# Interface replacements in a nanobody against a protein-tyrosine-phosphatase

The target was a protein-tyrosine-phosphatase from Campylobacterales.

Target sequence: MKSIIFVCLGNICRSSLAEGVANQRVKELGLNVKIESAGLSRYHNGEAPCALSQEIAKKHGLDISHQISQHTSEFDLGSFDLVVALDESNKKELLSMGLSNVKKLGDFGFGGKGVADLYYEPHKEEEVWEMVSVGVEKILEEMF

Starting nanobody, numbered sequentially along the chain: EVQLVESGGGLVQAGGSLRLSCVASGITISTSVMAWYRQPPGNERDWVATITRFLTFYADSVKGRFTVSRDNAKNTLYLQMNSLEPEDTATYYCWDDTRRIWGQGTLVTVSS

In silico complex, binder last:
Amino acid sequence: MKSIIFVCLGNICRSSLAEGVANQRVKELGLNVKIESAGLSRYHNGEAPCALSQEIAKKHGLDISHQISQHTSEFDLGSFDLVVALDESNKKELLSMGLSNVKKLGDFGFGGKGVADLYYEPHKEEEVWEMVSVGVEKILEEMF
Amino acid sequence: EVQLVESGGGLVQAGGSLRLSCVASGITISTSVMAWYRQPPGNERDWVATITRFLTFYADSVKGRFTVSRDNAKNTLYLQMNSLEPEDTATYYCWDDTRRIWGQGTLVTVSS
Repeated sequence: MKSIIFVCLGNICRSSLAEGVANQRVKELGLNVKIESAGLSRYHNGEAPCALSQEIAKKHGLDISHQISQHTSEFDLGSFDLVVALDESNKKELLSMGLSNVKKLGDFGFGGKGVADLYYEPHKEEEVWEMVSVGVEKILEEMF
Repeated sequence: EVQLVESGGGLVQAGGSLRLSCVASGITISTSVMAWYRQPPGNERDWVATITRFLTFYADSVKGRFTVSRDNAKNTLYLQMNSLEPEDTATYYCWDDTRRIWGQGTLVTVSS
């Protein structure tokens, strides 16, 4: 069984949304893939996804409200087939931990462009949704 | 035969504008994820812009100056380039990201 983990800073706005989108698409395609998400910071551990991510997901028929932010230390990141960073800062930190299986979500259709953090750019929720949806689709196409 | 054919490249003065076209044949691009890339002389191919069914995305270096668009009736992708600078000099390539097909490229030279 293949495995993917999405990693951003807080695991509430971006990687949580990517996990939800990926799980929905895996179910629709009948794929056998383990999907997780985590954050590089403990600051939001235990919190649900941010309101904007829940809202944009709900608009597209996806309920992510049950997710709980977790720190990357809860996982053996090196055991995943793919670690997906949401931006360059996330990727650099993951690489500094000695990982070699790291790609950016933006590498899949967007030239490595970082996914906007809705905490700081709340008006970009549709752009974030589109980038995550296209990127997840391409990730799954490449793995199968 | 499936092809992407770019045109509209040439020599332009700094501060000028140019519109590139990419005509698709053998496929319909209206629902594809399409992109423009550029390869400066002696350098790697760099991402410029992506257009999806719904939205457009740009590299930071061209945001505000370049506009990607598509005309579905003409099965054509466009790149409008404004406020051109010498560092925009490159061969520009059309890319169908959905089907993973490159065009042949069109050269843009921006003189100072």

All structures and outcomes described here were computed rather than measured.

## Candidate 1: L55S

The replacement L55S put serine in place of a CDR2 leucine that lay against target E127 and E130. The variant was dropped, as it was predicted to bind far worse than the starting design, which remained the incumbent.

S55 hydrogen-bonded to target E130 through both side chain and backbone, but the leucine's packing vanished, as did that of binder F57 against E130. Glutamate has a nonpolar stem beneath its charge, and covering such stems was probably worth more than the new hydrogen bonds.

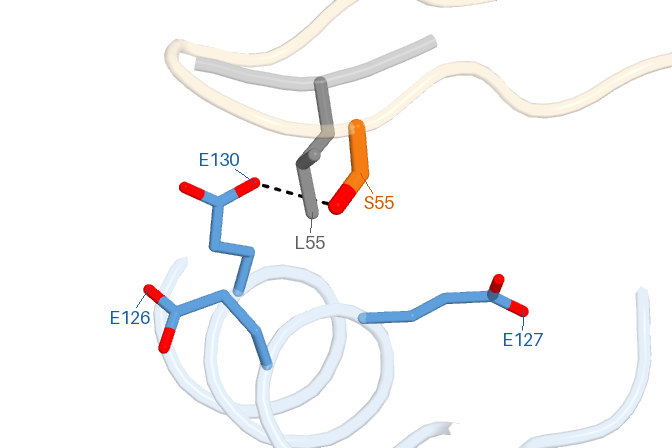
L55S is shown beside target E126, E127 and E130, with the old side chain gray, the new one orange and target residues blue. Here and below, any dashes link polar atoms that lie close in one sampled model; the description keeps to bonds found in a majority of the models.

## Candidate 2: D97I and R100K

Two CDR3 replacements, D97I and R100K, were made together. D97 had engaged target K138 through packing, a backbone hydrogen bond and a salt bridge. R100 had paired with target E142 while lying near the like-charged K138.

Against the incumbent, the pair was predicted to leave a far poorer binder and was discarded. I97 kept the backbone bond and touched target G109 and K138, but both salt bridges disappeared, and K100 remained near K138. Lost charge pairing was a plausible cause, although the two effects could not be separated.

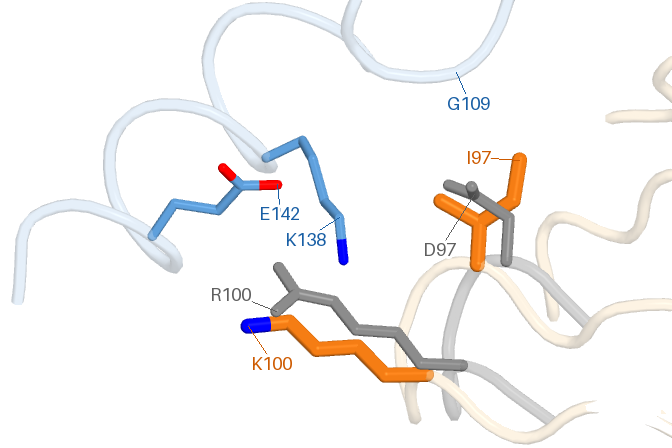
D97I and R100K are shown with target G109, K138 and E142.

## Candidate 3: T56A

T56A shortened a CDR2 threonine that had no lasting contact with the target. The variant was predicted to bind better and became the incumbent.

A56 made no consistent contact either. Elsewhere, binder V33 came to rest against target K138, and binder R100 no longer sat near that lysine's positive charge. A small adjustment of the loop or pose may have helped, but no direct contact explained the gain.

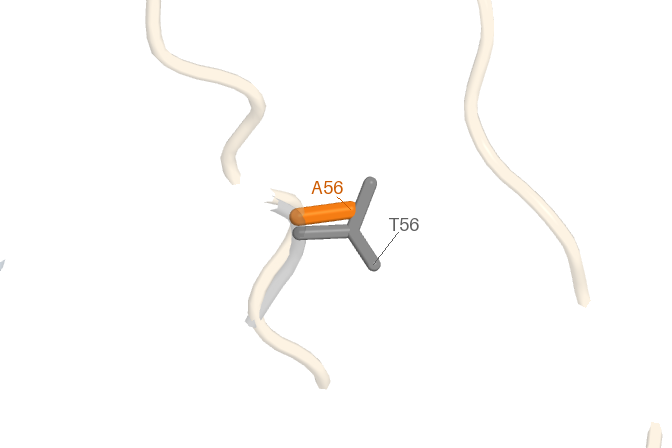
T56A is shown with no target residue close enough to be drawn.

## Candidate 4: T52K

T52K introduced lysine where a CDR2 threonine had nestled against target F110 and E130 and hydrogen-bonded to the latter. The variant was rejected, with far worse predicted binding.

No reliable arrangement of the complex emerged, so new contacts could not be assigned. Although lysine can pair with glutamate, its long side chain probably did not fit the space that threonine had occupied.

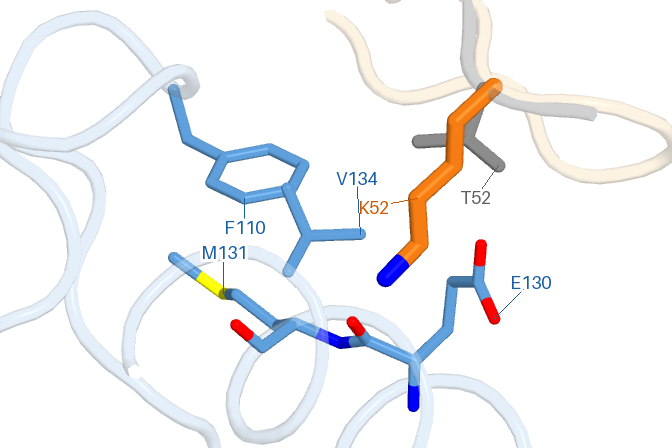
T52K is laid onto the earlier design's pose, with target F110, E130, M131 and V134.

## Candidate 5: F54K and R100K

This candidate combined F54K in CDR2 with R100K in CDR3. F54 had rested on target E130, and R100 had formed a salt bridge with target E142. Against the incumbent, the combination was predicted to make a better binder, and both replacements were carried forward alongside T56A.

K54 still rested on E130, without a salt bridge, while K100 lacked the E142 pairing and lay near positively charged target K138. Lysine at 54 may have suited the acidic surroundings, but the contacts did not account for the gain, and neither replacement could be credited alone.

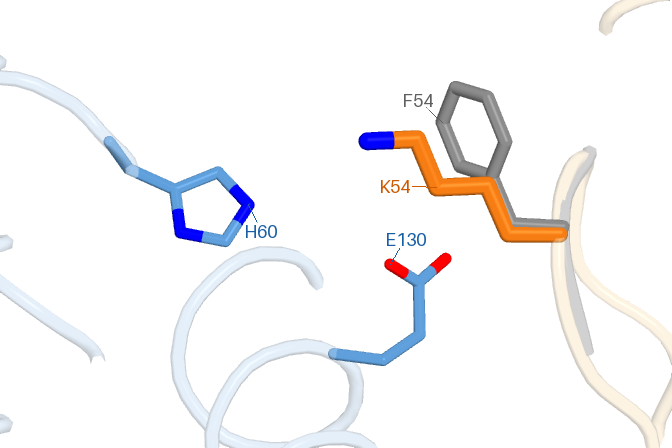
F54K is shown with target H60 and E130.

## Candidate 6: L55K

L55K exchanged the leucine covering target E127 and E130 for a positively charged residue. The variant was predicted to bind far worse, so leucine stayed.

K55 touched both glutamates and also target E126, yet formed a salt bridge with none. Partly burying a charge without a close partner is costly. Together with the serine result, this suggested that the position needed nonpolar packing despite its acidic neighbors.

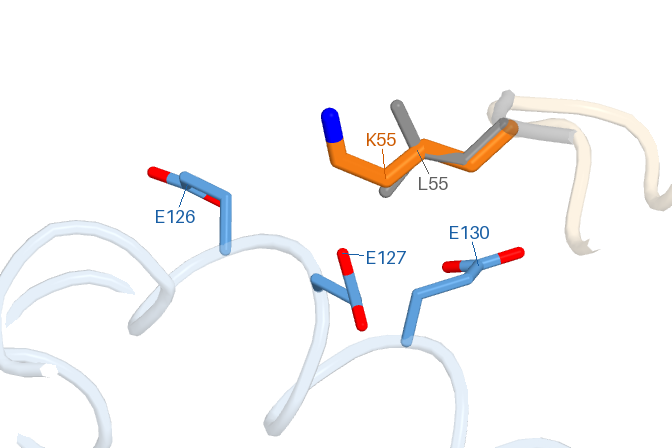
L55K is shown with target E126, E127 and E130.

## Candidate 7: T52S

T52S removed a methyl group from the threonine, which in this incumbent touched target F110, E130 and V134 and hydrogen-bonded to E130. The variant was set aside because its predicted binding was worse.

S52 preserved the E130 interactions but no longer reached F110 or V134. Among other shifts, binder R53 gained a salt bridge to E130, and binder Y58 lost a backbone hydrogen bond to target K113. The methyl group apparently supplied packing that the hydroxyl alone could not replace.

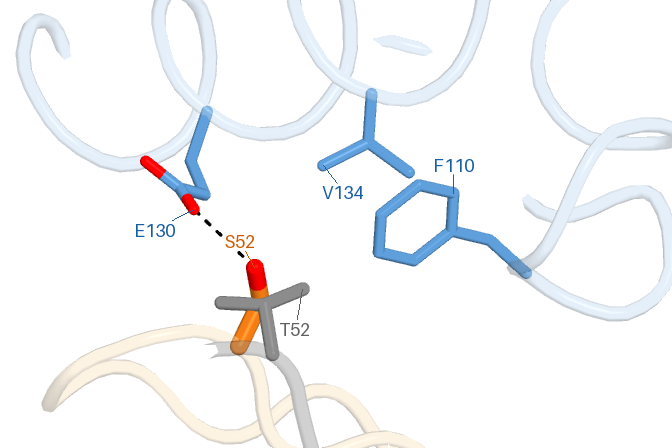
T52S is shown with target F110, E130 and V134.

## Candidate 8: T98I

T98I placed isoleucine at a CDR3 position where threonine had only grazed target K138. Compared with the incumbent, it was predicted to give a far poorer binder and was not retained.

I98 found no stable contact. Binder V33 also lost its packing against K138, and binder Y58 its backbone bond to target K113. A larger nonpolar group may have been ill suited to a site near lysine's charge, though the size of the loss was hard to explain locally.

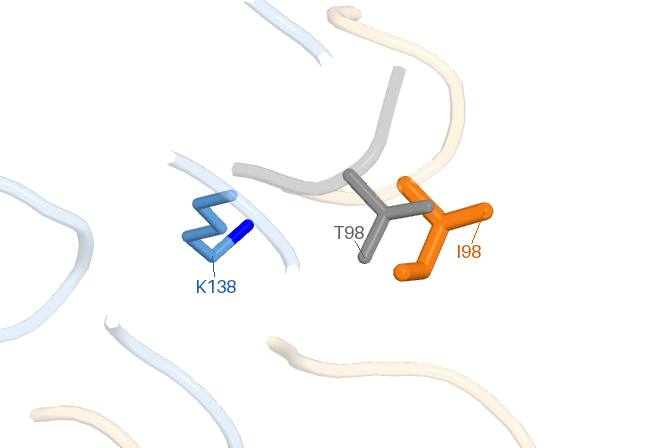
T98I is shown with target K138.

## Candidate 9: T98D

T98D replaced the same threonine, at the fringe of target K138, with aspartate. The variant was predicted to bind better and took over as the incumbent.

D98 formed a salt bridge with K138, joining the one from binder D97, and binder K100 no longer lay close to that lysine. Charge complementarity was the likely benefit, since aspartate offered a partner that neither threonine nor isoleucine could.

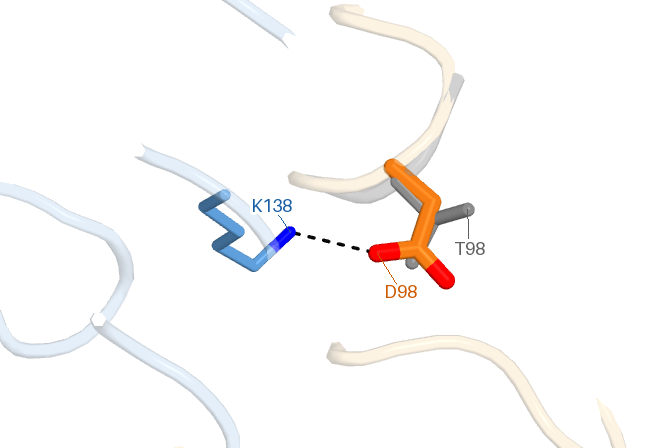
T98D is shown with target K138.

## Candidate 10: D97L

D97L substituted leucine for the aspartate that both pressed against target K138 and formed a salt bridge with it. The variant was dropped, its computed binding being far worse.

L97 touched target G109 and K138 but could not pair with the charge, and the backbone bond from binder Y58 to target K113 was also lost. Unlike D97I, this replacement was tested alone. It suggested that neither added nonpolar contact nor the neighboring D98 could stand in for the carboxylate at 97.

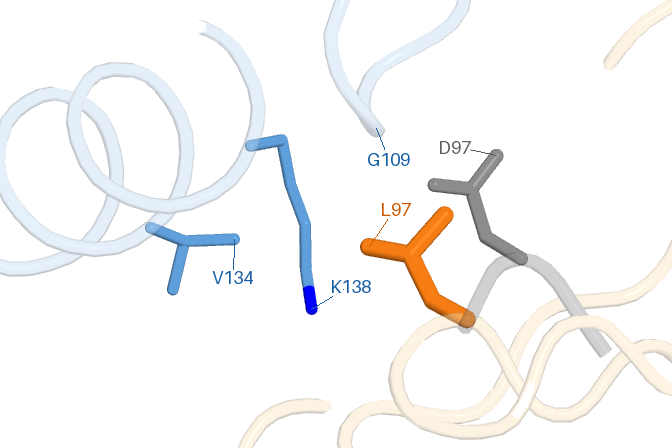
D97L is shown with target G109, V134 and K138.

## Candidate 11: K54V

K54V put a short, branched side chain in place of the lysine leaning on target E130. Against the incumbent, it was predicted to leave binding essentially unchanged, and K54 was kept.

V54 leaned on the same glutamate. Phenylalanine, lysine and valine had all made this contact, so the position appeared tolerant, with no evident need for a positive charge.

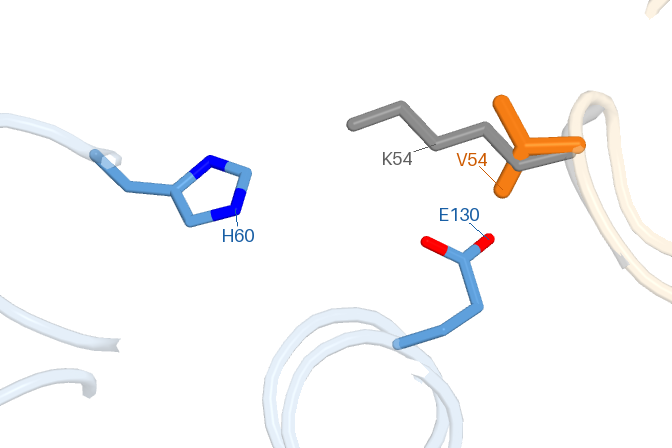
K54V is shown with target H60 and E130.

## Candidate 12: Y58K

Y58K replaced a CDR2 tyrosine whose backbone hydrogen-bonded to target K113. The variant was predicted to bind about as well, and the incumbent stood.

K58 made the same bond. Because the main chain supplied the interaction, the identity of the side chain probably mattered little.

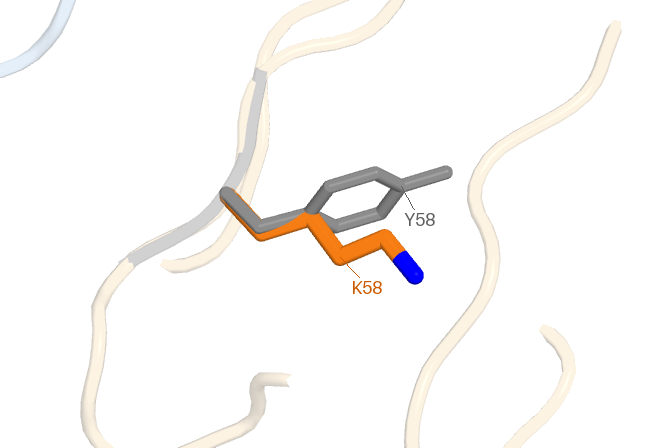
Y58K is shown with no target residue near enough to be drawn.

## Candidate 13: T28N

T28N exchanged one polar residue for another at a CDR1 site without persistent target contact. The variant brought no clear gain or loss in predicted binding and was not adopted.

N28 likewise stayed out of the interface, which presumably left its amide with nothing on the target to engage.

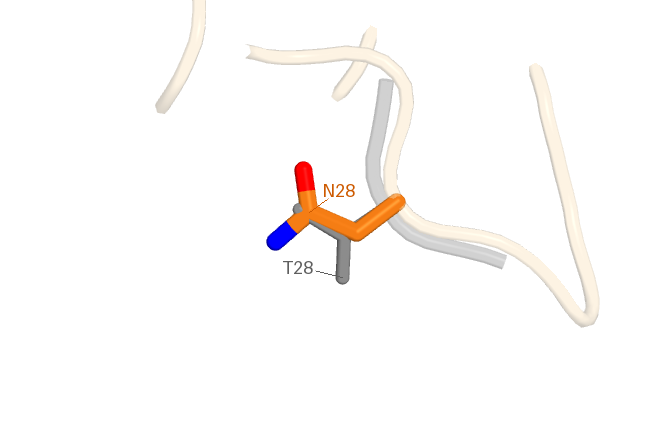
T28N is shown with no target residue within drawing distance.

## Candidate 14: L55V and F57W

L55V and F57W made one CDR2 side chain smaller and another larger. L55 had covered target E127 and E130, while F57 had lain against target F110, E127, E130 and M131. Relative to the incumbent, the pair was predicted to produce a far poorer binder, and neither was kept.

W57 retained the phenylalanine's partners and added target K113. However, V55 no longer reached E130, and binder T52 also lost its packing there. Poorer coverage of E130 was a plausible cause, but the shorter valine, the bulkier tryptophan or both could have been responsible.

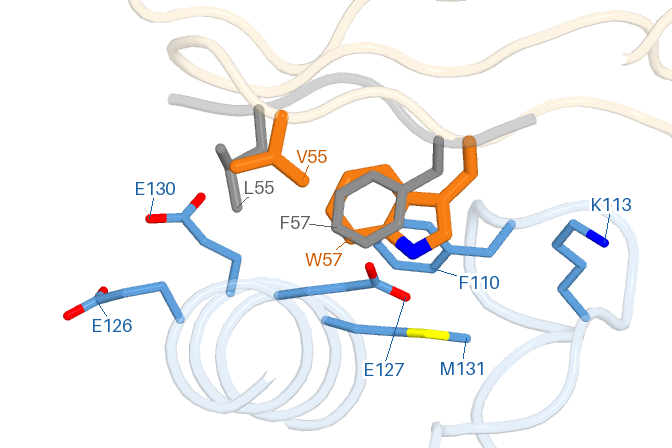
L55V and F57W are shown with target F110, K113, E126, E127, E130 and M131.

## Candidate 15: T52W

T52W introduced tryptophan where threonine had touched target F110 and E130 and hydrogen-bonded to the glutamate. The variant was predicted to bind far worse and was discarded.

As with lysine at this position, the binder could not be placed on the target with confidence. Taken together, the replacements at 52 suggested a tight space that serine underfilled and large residues overfilled.

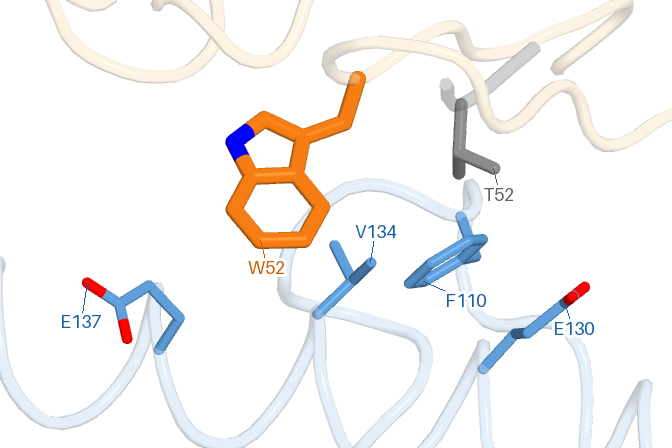
T52W is shown with target F110, E130, V134 and E137.

## Candidate 16: T50Q and K100R

T50Q lengthened a CDR2 side chain, while K100R restored the original CDR3 arginine. T50 had hydrogen-bonded to the backbone of target G109 and sat against target F110, whereas K100 had merely brushed target E142. The variant was rejected, with far worse modelled binding.

Its position on the target was too uncertain for contacts to be read. Arginine at 100 had been accommodated earlier, so glutamine disrupting the close fit at 50 seemed the likelier cause, although T50Q was not tested alone.

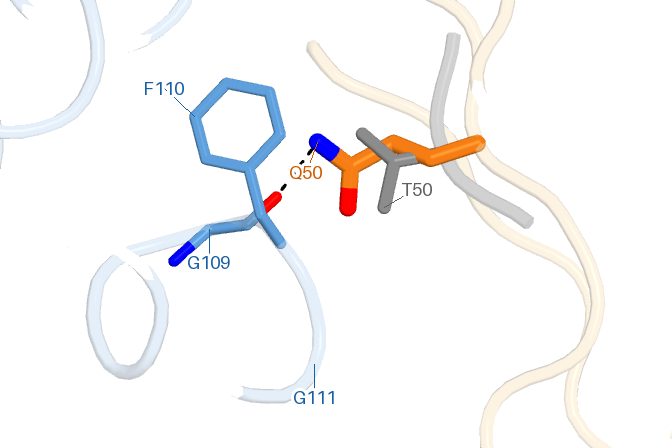
T50Q is shown with target G109, F110 and G111.

## Candidate 17: R53S

R53S removed a CDR2 arginine that made only glancing contact with target E130. Against the incumbent, it was predicted to give an equivalent binder, so R53 remained.

S53 was similarly marginal to the interface. The arginine had formed no steady salt bridge in this incumbent, which probably explained why its charge was dispensable.

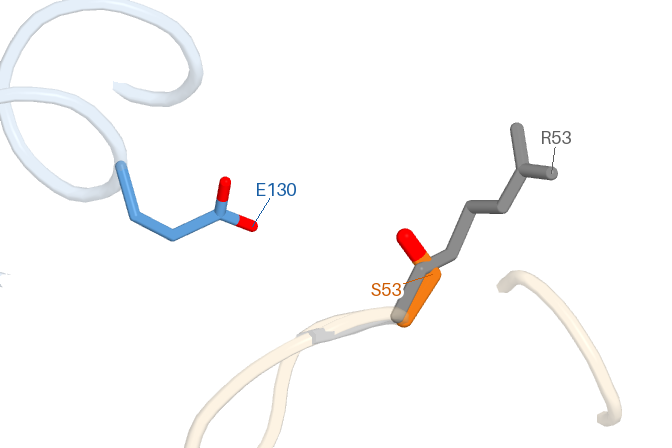
R53S is shown with target E130.

## Candidate 18: S30R

S30R put arginine in place of a CDR1 serine that did not consistently touch the target. The variant was predicted to bind about as well and was not carried forward.

R30 gained no regular partner, and its extra length and charge were presumably accommodated in solvent.

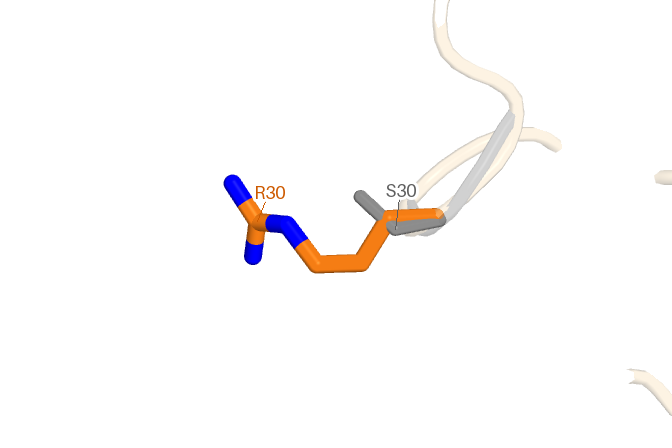
S30R is shown with no target residue close enough to be drawn.

## The final design

The best design was candidate 9, which carried F54K, T56A, T98D and R100K. It was predicted to bind far better than the starting nanobody, and its interface was modelled with confidence.

Final sequence: EVQLVESGGGLVQAGGSLRLSCVASGITISTSVMAWYRQPPGNERDWVATITRKLAFYADSVKGRFTVSRDNAKNTLYLQMNSLEPEDTATYYCWDDDRKIWGQGTLVTVSS

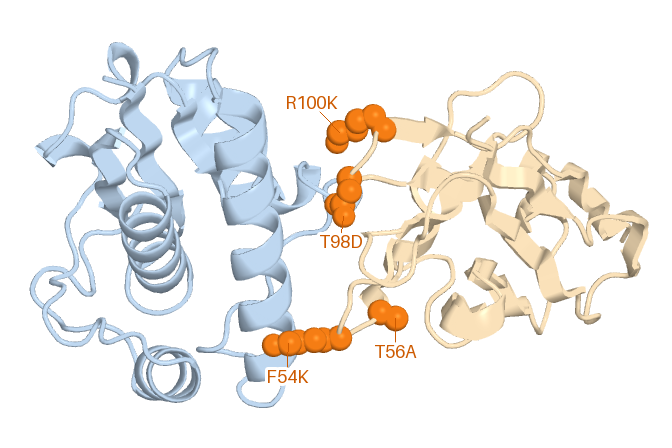
The whole final complex is shown with the target pale blue, the binder pale orange and the side chains that differ from the start as orange spheres.

## What the predictions favored

Around target F110, E127, E130 and M131, the predictions favored closely fitted CDR2 side chains. Threonine at 52 combined compact packing with a hydrogen bond, and leucine at 55 covered the glutamates. T50 and F57 also appeared important, although each was changed only as part of a pair. Framework W47 lay against target F110, G111 and K113 but was never varied.

At target K138, the predictions favored aspartates at binder positions 97 and 98, with V33 packing against the same lysine. Alanine was preferred to threonine at 56, apparently for indirect reasons, while the contribution of K100 remained unresolved. Binder positions 28, 30, 53, 54 and 58 tolerated the replacements tried.

The changes to avoid, by these predictions, were enlarging or trimming T52, putting serine or lysine at 55, and placing nonpolar side chains at 97 or 98. The clearest benefit from added charge came with an actual salt bridge, and new hydrogen bonds or nearby opposite charges did not make up for disturbing the packing in CDR2.